# A nanobody against a DUF4304 domain-containing protein

The target is a DUF4304 domain-containing protein from the Patescibacteria group.

Target sequence: MSLTKKAKDQLIKALFGKASVPRGLFEISQYFKNYGVINFKYEKGENGEIIAISTNFRYGSIITSGTDKYQLDKNIKDAILTSFDIPSSFAKEASIQKIGDKKGKYALA

Starting nanobody, numbered sequentially along the chain: QLQLVESGGGLVQAGGSMRLSCAASRNVAGYQMGWHRQAPGKQRELVAKIGGPSMIFADSVKGRFTISRDNTKNTVYLQMNSLKVEDTAVYYCAAREPGASEPYWGQGTQVTVSS

Structure prediction before any mutation:
């Protein structure tokens, strides 16, 4: 285990008080600290769905869809959790929020 | 316990196409499914994931690879187009149960892209 991994594991314990919390919670926090918000562009799908595509995610491309803006918001948050290997049961701890009206911008609250 | 069996690998010329399949031994509806790859001397890296309506692609394969699943067959597919020599690797299927911290892994299938 690298020294960097030890430091990350200790920070997670300090923030959440438990050794069993997913490493993804630490990694998502560091991601947003280092790189800021994740932006999505929206496109209309062939079946009338709304497709969201990340435009500045540093670890690749996130693509998801929804039938309306509320389902899309939920699915974007779930896709971000998936990108960091965070189980959906830790969605509240991750606290991902939309912060822009016109463009999909997502960050930690 | 869950077993994952990859198939479809082999030798292909650069610019060609290949489709990988990963069959699960039991129902994996609701699981996050994906493909990772490991080239000689390199770390295993994400290629693509699929979970619900969402897909994640590594930038190195975006626009060239697609991922899909057939839940009635408990199978996930990786369609690889416009293959490059740098796509040469062992490709591993992964399946993550909802709420689990670690995925199940297949044994891998070799993909070799020749120029």
């Amino acid at each position: 285990m690298s020294l960097t991994k030890k430091a990350k594991d200790q920070l997670i314990k300090a923030l959440f008080g438990k050794a069993s919390v997913p490493r993804g919670l630490f990694e998502i926090s560091q991601y947003f600290k280092n790189y800021g918000v994740i932006n999505f562009k929206y496109e209309k799908g062939e079946n009338g769905e709304i497709i969201a595509i990340s435009t500045n995610f540093r670890y690749g491309s996130i693509i998801t869809s929804g039938t309306d803006k509320y389902q899309l918001d939920k699915n974007i948050k779930d896709a971000i959790l998936t990108s960091f290997d965070i189980p959906s049961s830790f969605a509240k701890e991750a606290s991902i929020q939309k912060i822009g009206d016109k463009k999909g911008k997502y960050a930690l609250a | 316990q869950l077993q994952l069996v990859e198939s479809g690998g082999g030798l292909v010329q650069a610019g060609g196409s290949m489709r990988l399949s990963c069959a699960a031994s039991r129902n994996v509806a609701g699981y996050q499914m994906g493909w990772h790859r490991q080239a000689p001397g390199k770390q295993r890296e994400l290629v693509a994931k699929i979970g619900g309506p969402s897909m994640i692609f590594a930038d190195s394969v975006k626009g060239r690879f697609t991922i899909s699943r057939d839940n009635t067959k408990n199978t996930v597919y990786l369609q690889m187009n416009s293959l490059k020599v740098e796509d040469t690797a062992v490709y591993y299927c992964a399946a993550r149960e909802p709420g689990a911290s670690e995925p199940y892994w297949g044994q891998g299938t070799q993909v070799t892209v020749s120029s």

Structures and outcomes alike are computed rather than measured, so every statement about binding rests on a predicted interface.

## CDR2 and the basic side chains

The first design, P53K+S54A+I56L in CDR2, makes the modelled interaction stronger and becomes the incumbent. Binder I56 rests against target T82, whereas L56 settles among target F57, G60, S61, I62 and S83, where a loop, a strand and a helix meet. Binder A54 gives up serine's hydrogen bond to target T64 but lies against T82 as well as A79. K53 trades proline's contact with target N75 for a backbone hydrogen bond to T64, and binder Q32 loses its hydrogen bond to target T82. Better burial of the leucine is a plausible cause, though the substitutions cannot be separated.

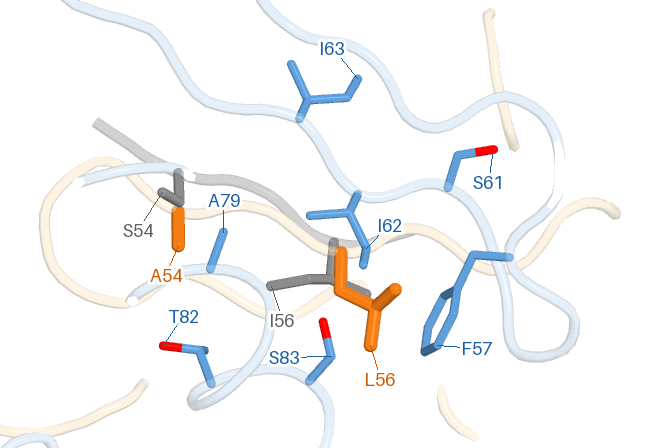
I56L and S54A, with old side chains in gray and new ones in orange, are shown near target F57, I62, A79, T82 and S83 in blue. The close-ups each come from a single predicted structure, whose polar contacts are dashed; the description keeps to bonds found in a majority of the models.

K49Y+F57I+R96K is a much poorer predicted binder than the incumbent. Binder K49 in CDR2 forms a salt bridge with target D85 and a hydrogen bond to the T82 backbone, while the neutral tyrosine only grazes T82. Binder I57 keeps its backbone bond to target S61 but loses the packing on I63, and binder A54 parts from target T82. K96 in CDR3 still pairs with target D85.

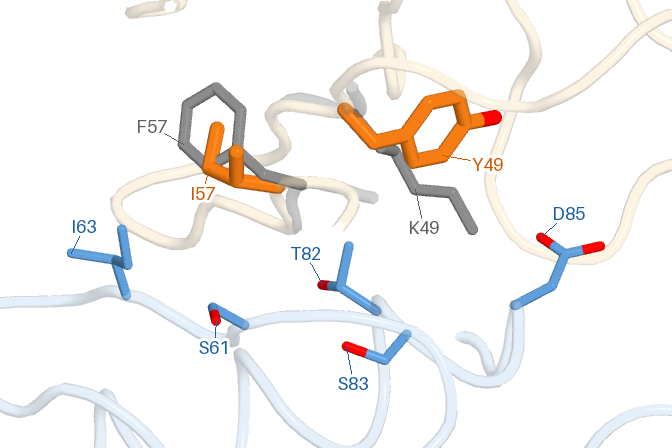
F57I and K49Y are shown with target S61, I63, T82 and D85.

With L56F+F57Y+G99N, the modelled interaction gets much weaker. Binder F56 reaches target F57, Y59 and G60 in the loop but abandons S61, I62 and S83, suggesting that the ring cannot sit where leucine does. Binder Y57 preserves the old contacts, and A54 again loses target T82. New hydrogen bonds, from N99 in CDR3 to target S89 and from binder K49 to the target S83 backbone, do not compensate.

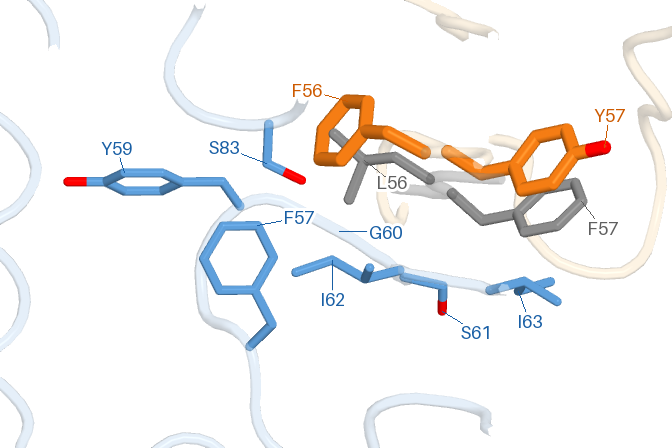
L56F and F57Y appear beside target F57, Y59, G60, S61 and I63.

A54S+F57L+R96K is computed to be strongly unfavorable. Restoring serine at binder position 54 sacrifices the contact with target T82 without recovering the hydrogen bond to T64. Binder L57 retains phenylalanine's contacts, and K96 keeps the salt bridge to target D85 but no longer packs against it. These modest changes explain so large a decline only in part.

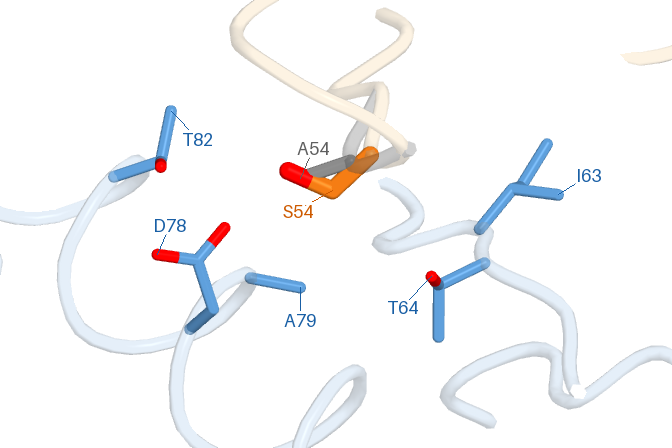
A54S is shown with target T64, D78, A79 and T82.

L56Y+F57V+R96Y gives a far poorer predicted binder. The nanobody has no reliable placement, so its new contacts are unknown. Crowding of the leucine site by tyrosine and removal of a positive charge facing target D85 are both possible causes.

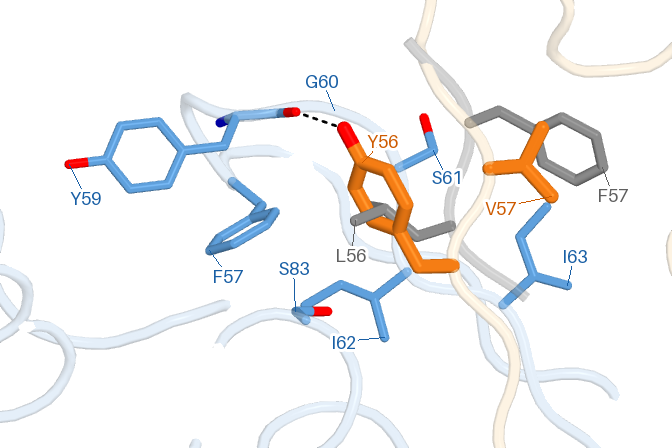
L56Y and F57V are drawn with target F57, Y59, S61, I62 and I63.

## CDR1 beside the target helix

Q32T alone strengthens the modelled interaction and is carried forward into the new incumbent. The CDR1 glutamine leans on target T82, which the shorter threonine scarcely reaches, and binder K49 gains packing against target S83. Having already lost its hydrogen bond, the long, flexible glutamine may cost more than it contributes, and shortening it may let its neighbors settle.

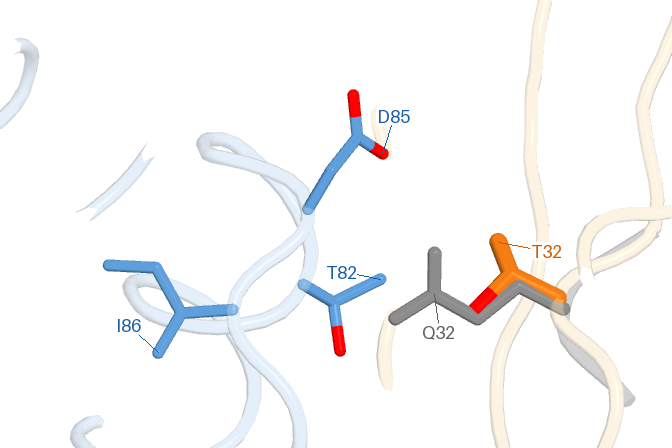
Q32T is shown near target T82, D85 and I86.

## The target strand and the D85 loop

For M55V+R96Y+P98L, the computed effect is strongly unfavorable. Binder V55, like methionine, pairs its backbone with target I63 and packs against that residue. Y96 touches target D85 but cannot form a salt bridge. Binder K49 loses its hydrogen bond to target T82 and its packing on S83, and binder A54 slips off T82. Although L98 in CDR3 gains hydrophobic contacts with target P22, P87 and F90, the losses apparently outweigh them.

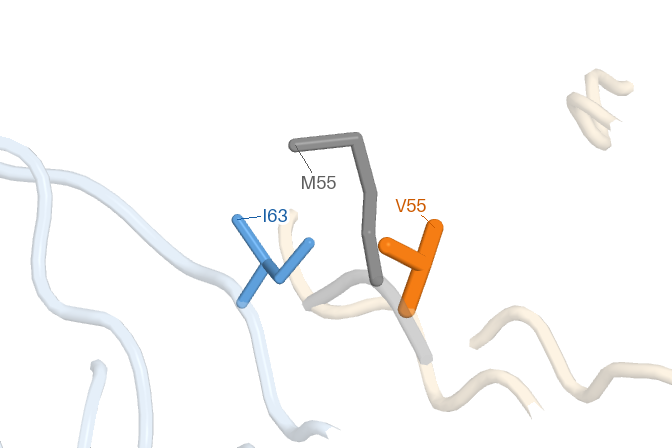
M55V is shown against target I63.

The modelled interaction is also much weaker with K49Y+G51S+R96Y+G99D. No dependable pose emerges, so any explanation is an inference from the incumbent. Both of the binder's positive partners for target D85 disappear, and an aspartate arrives near the same loop, where it could be repelled. The replaced glycines had only skimmed target T82 and P87.

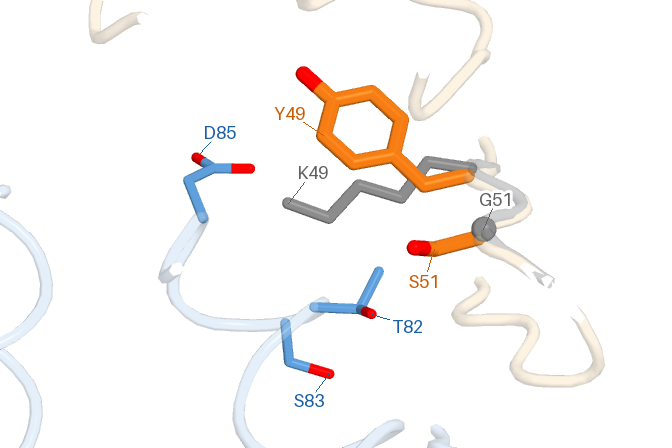
K49Y and G51S, with the variant laid onto the incumbent's pose, are shown near target T82, S83 and D85.

G30F+M55L+L56F+R96H is a much poorer predicted binder. Binder F56 again favors the loop around target Y59 over S61, I62 and S83. H96, probably mostly uncharged, touches target D85 without a salt bridge. Binder L55 keeps only its backbone bond to target I63, and binder K49 stops packing on target S83. Position 30 in CDR1 makes no lasting contact before or after.

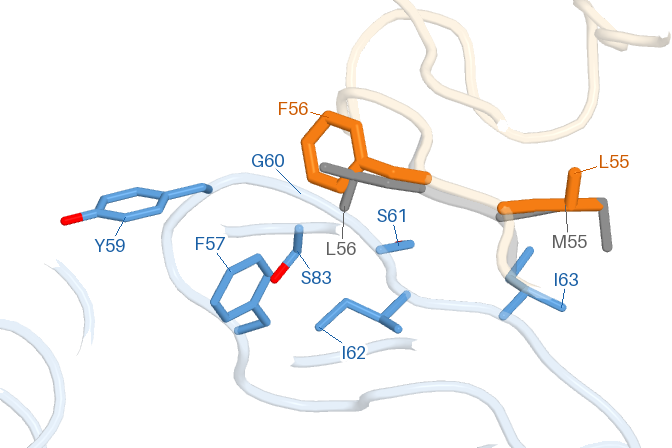
L56F and M55L appear with target F57, Y59, I62, I63 and S83.

K53Q+F57V+R96K weakens the modelled interaction. Binder Q53 loses the backbone hydrogen bond to target T64 and merely brushes the strand and N75. Binder V57 maintains the contacts with target S61 and I63, while K96 keeps its salt bridge to target D85 without the packing. A new contact between binder P98 and target P87 does not make up the difference.

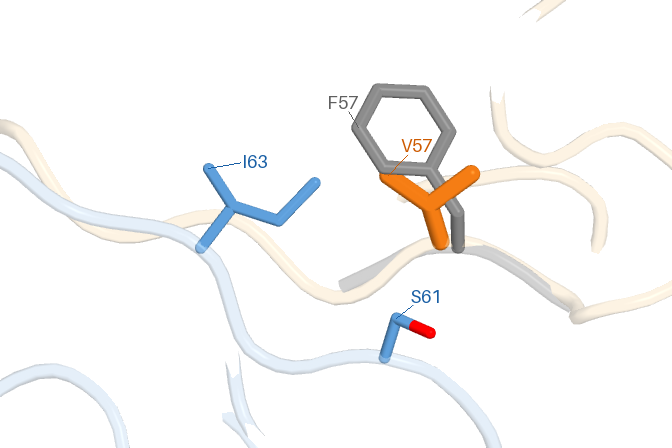
F57V is shown beside target S61 and I63.

A54N+M55I+L56F+R96H is computed to be highly unfavorable, and its binding geometry is too uncertain to interpret. It repeats the L56F and R96H of an earlier rejected design. Asparagine may also be too large and polar for the spot where binder A54 meets target A79 and T82.

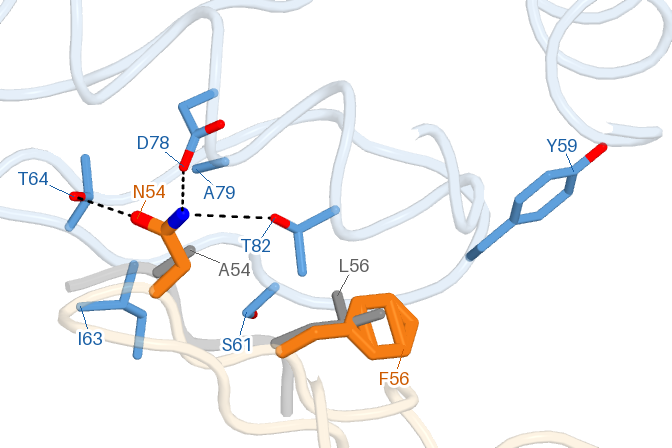
L56F and A54N are drawn with target Y59, S61, T64, A79 and T82.

## Binder positions 96, 56 and 55

R96K on its own yields a poorer predicted binder. Lysine and arginine both pack against target D85 and form a salt bridge with it, so the contacts do not explain the decline. Arginine's broad guanidinium group may simply engage the carboxylate better. The substitution could account for part of the loss in earlier designs that carry it.

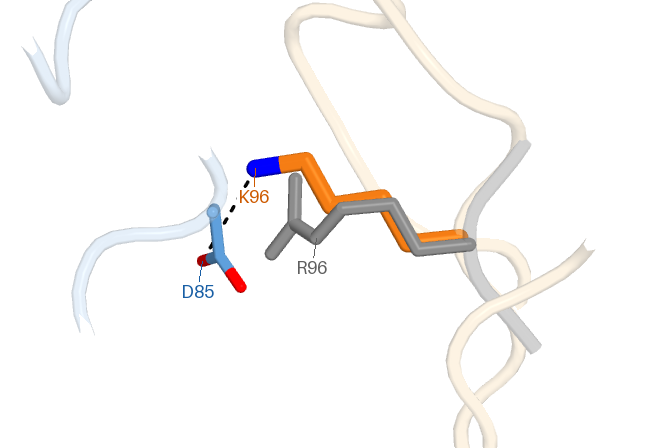
R96K is shown with target D85.

The modelled interaction gets weaker with L56M. Methionine retains target F57 and S83 and adds Y59, but lets go of G60, S61 and I62. As with phenylalanine, contact shifts toward target Y59 and away from the strand, which suggests that leucine's shape matters beyond its hydrophobicity.

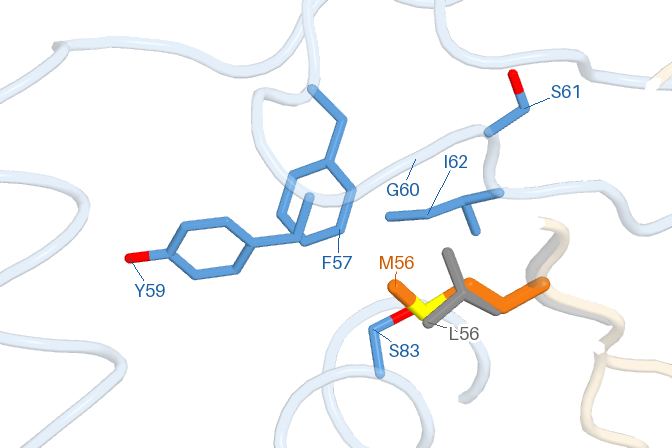
L56M appears among target F57, Y59, G60, S61, I62 and S83.

M55L leaves the modelled interaction essentially unchanged, and the incumbent stays. Leucine reproduces both the backbone hydrogen bond and the packing with target I63, while binder K49 shifts its packing from target S83 to T82.

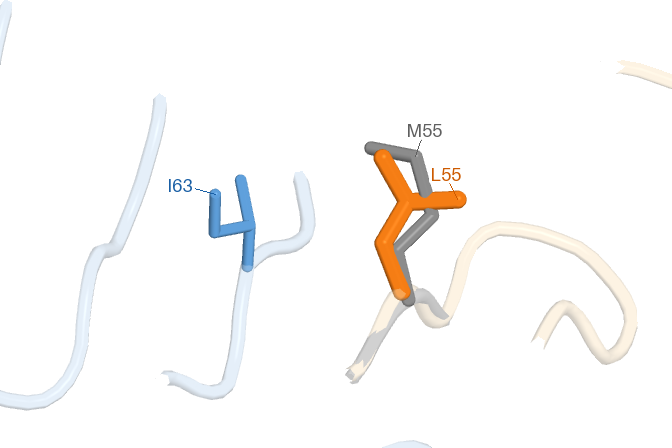
M55L is shown beside target I63.

M55F is likewise computed to be about neutral and is not kept. Both interactions with target I63 survive, although binder K49 no longer packs on target S83. Position 55 seems to work through its backbone and a forgiving hydrophobic contact, unlike its selective neighbor at 56.

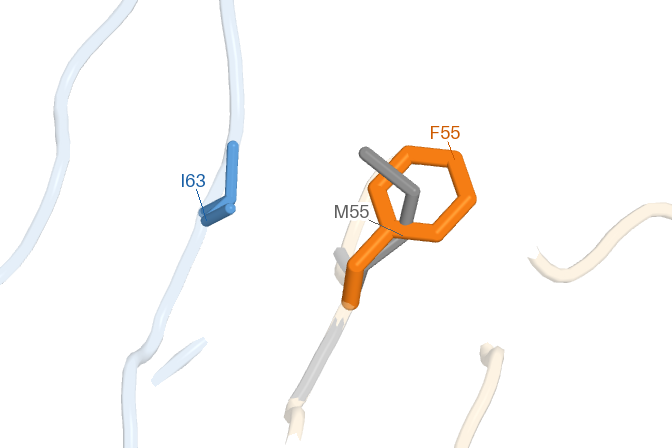
M55F is drawn next to target I63.

## CDR3 and the neighboring loops

A29S+G51L+R96K+E97Y is a better predicted binder and replaces the incumbent. The substituted residues show little direct change: S29 in CDR1 has no persistent contact, L51 in CDR2 only skims target T82, and K96 preserves the contacts with target D85, which Y97 now lightly touches.

The main differences lie elsewhere. The backbone of binder G99 now hydrogen-bonds to target D85, including its main chain, and binder P98 rests on target P87, while binder K49 gives up its salt bridge to D85. CDR3 appears to seat more closely on the target loop. Since R96K alone is computed to be unfavorable, its companions probably offset or alter its effect, but none can be credited individually.

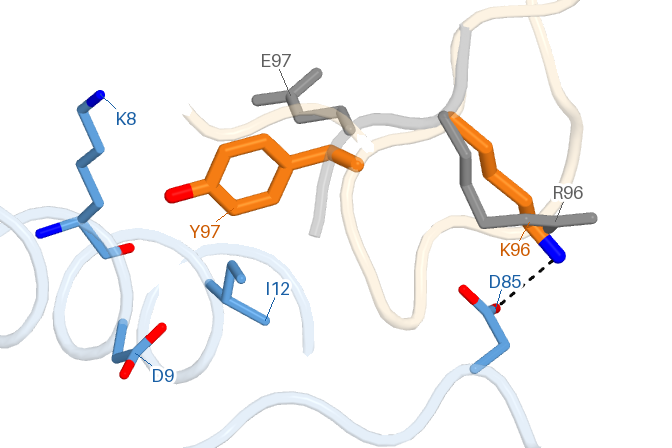
R96K and E97Y, with the old binder laid onto the new pose, are shown with target K8, D9, I12 and D85.

## What the target asks of a binder

The best design overall carries A29S+Q32T+G51L+P53K+S54A+I56L+R96K+E97Y and is a far better predicted binder than the starting nanobody.

Final sequence: QLQLVESGGGLVQAGGSMRLSCAASRNVSGYTMGWHRQAPGKQRELVAKILGKAMLFADSVKGRFTISRDNTKNTVYLQMNSLKVEDTAVYYCAAKYPGASEPYWGQGTQVTVSS

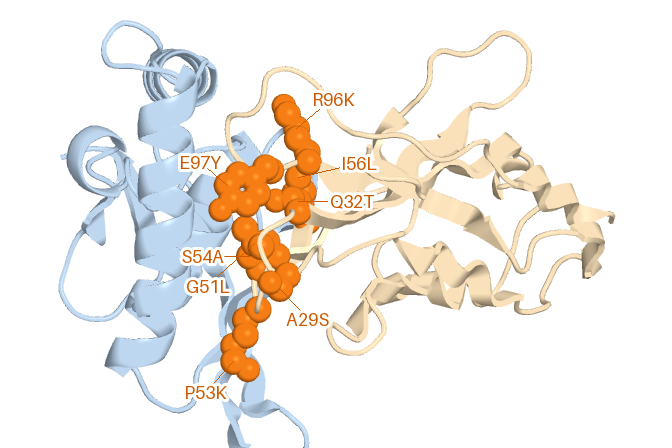
The whole final complex shows the target in pale blue and the binder in pale orange, with side chains that differ from the start as orange spheres.

The predictions favor a CDR2 that runs along the target strand, with backbone hydrogen bonds joining binder positions 53, 55 and 57 to target T64, I63 and S61. Framework residues D59 and K62 support it near target G60 and S61. Leucine is the preferred side chain at binder position 56, and a small alanine at 54 appears to suit the helix face at target A79 and T82. Binder position 55 accepts methionine, leucine or phenylalanine, and threonine is favored over glutamine at 32. Phenylalanine is the cautious choice at binder position 57, although its replacements are never tested alone.

Around target D85, the predictions favor lysine at binder position 49 and a positive side chain at 96, with P98 and G99 lying close against the target loop. Arginine is preferred at 96 in the direct comparison, but lysine serves in the best combination.

The models argue against methionine at binder position 56. With less certainty, because the evidence comes from combined substitutions, they also disfavor aromatic rings at 56, polar residues at 54, and loss of the positive charge at 49 or 96. Extra contacts at the periphery do not rescue designs that give up these central ones.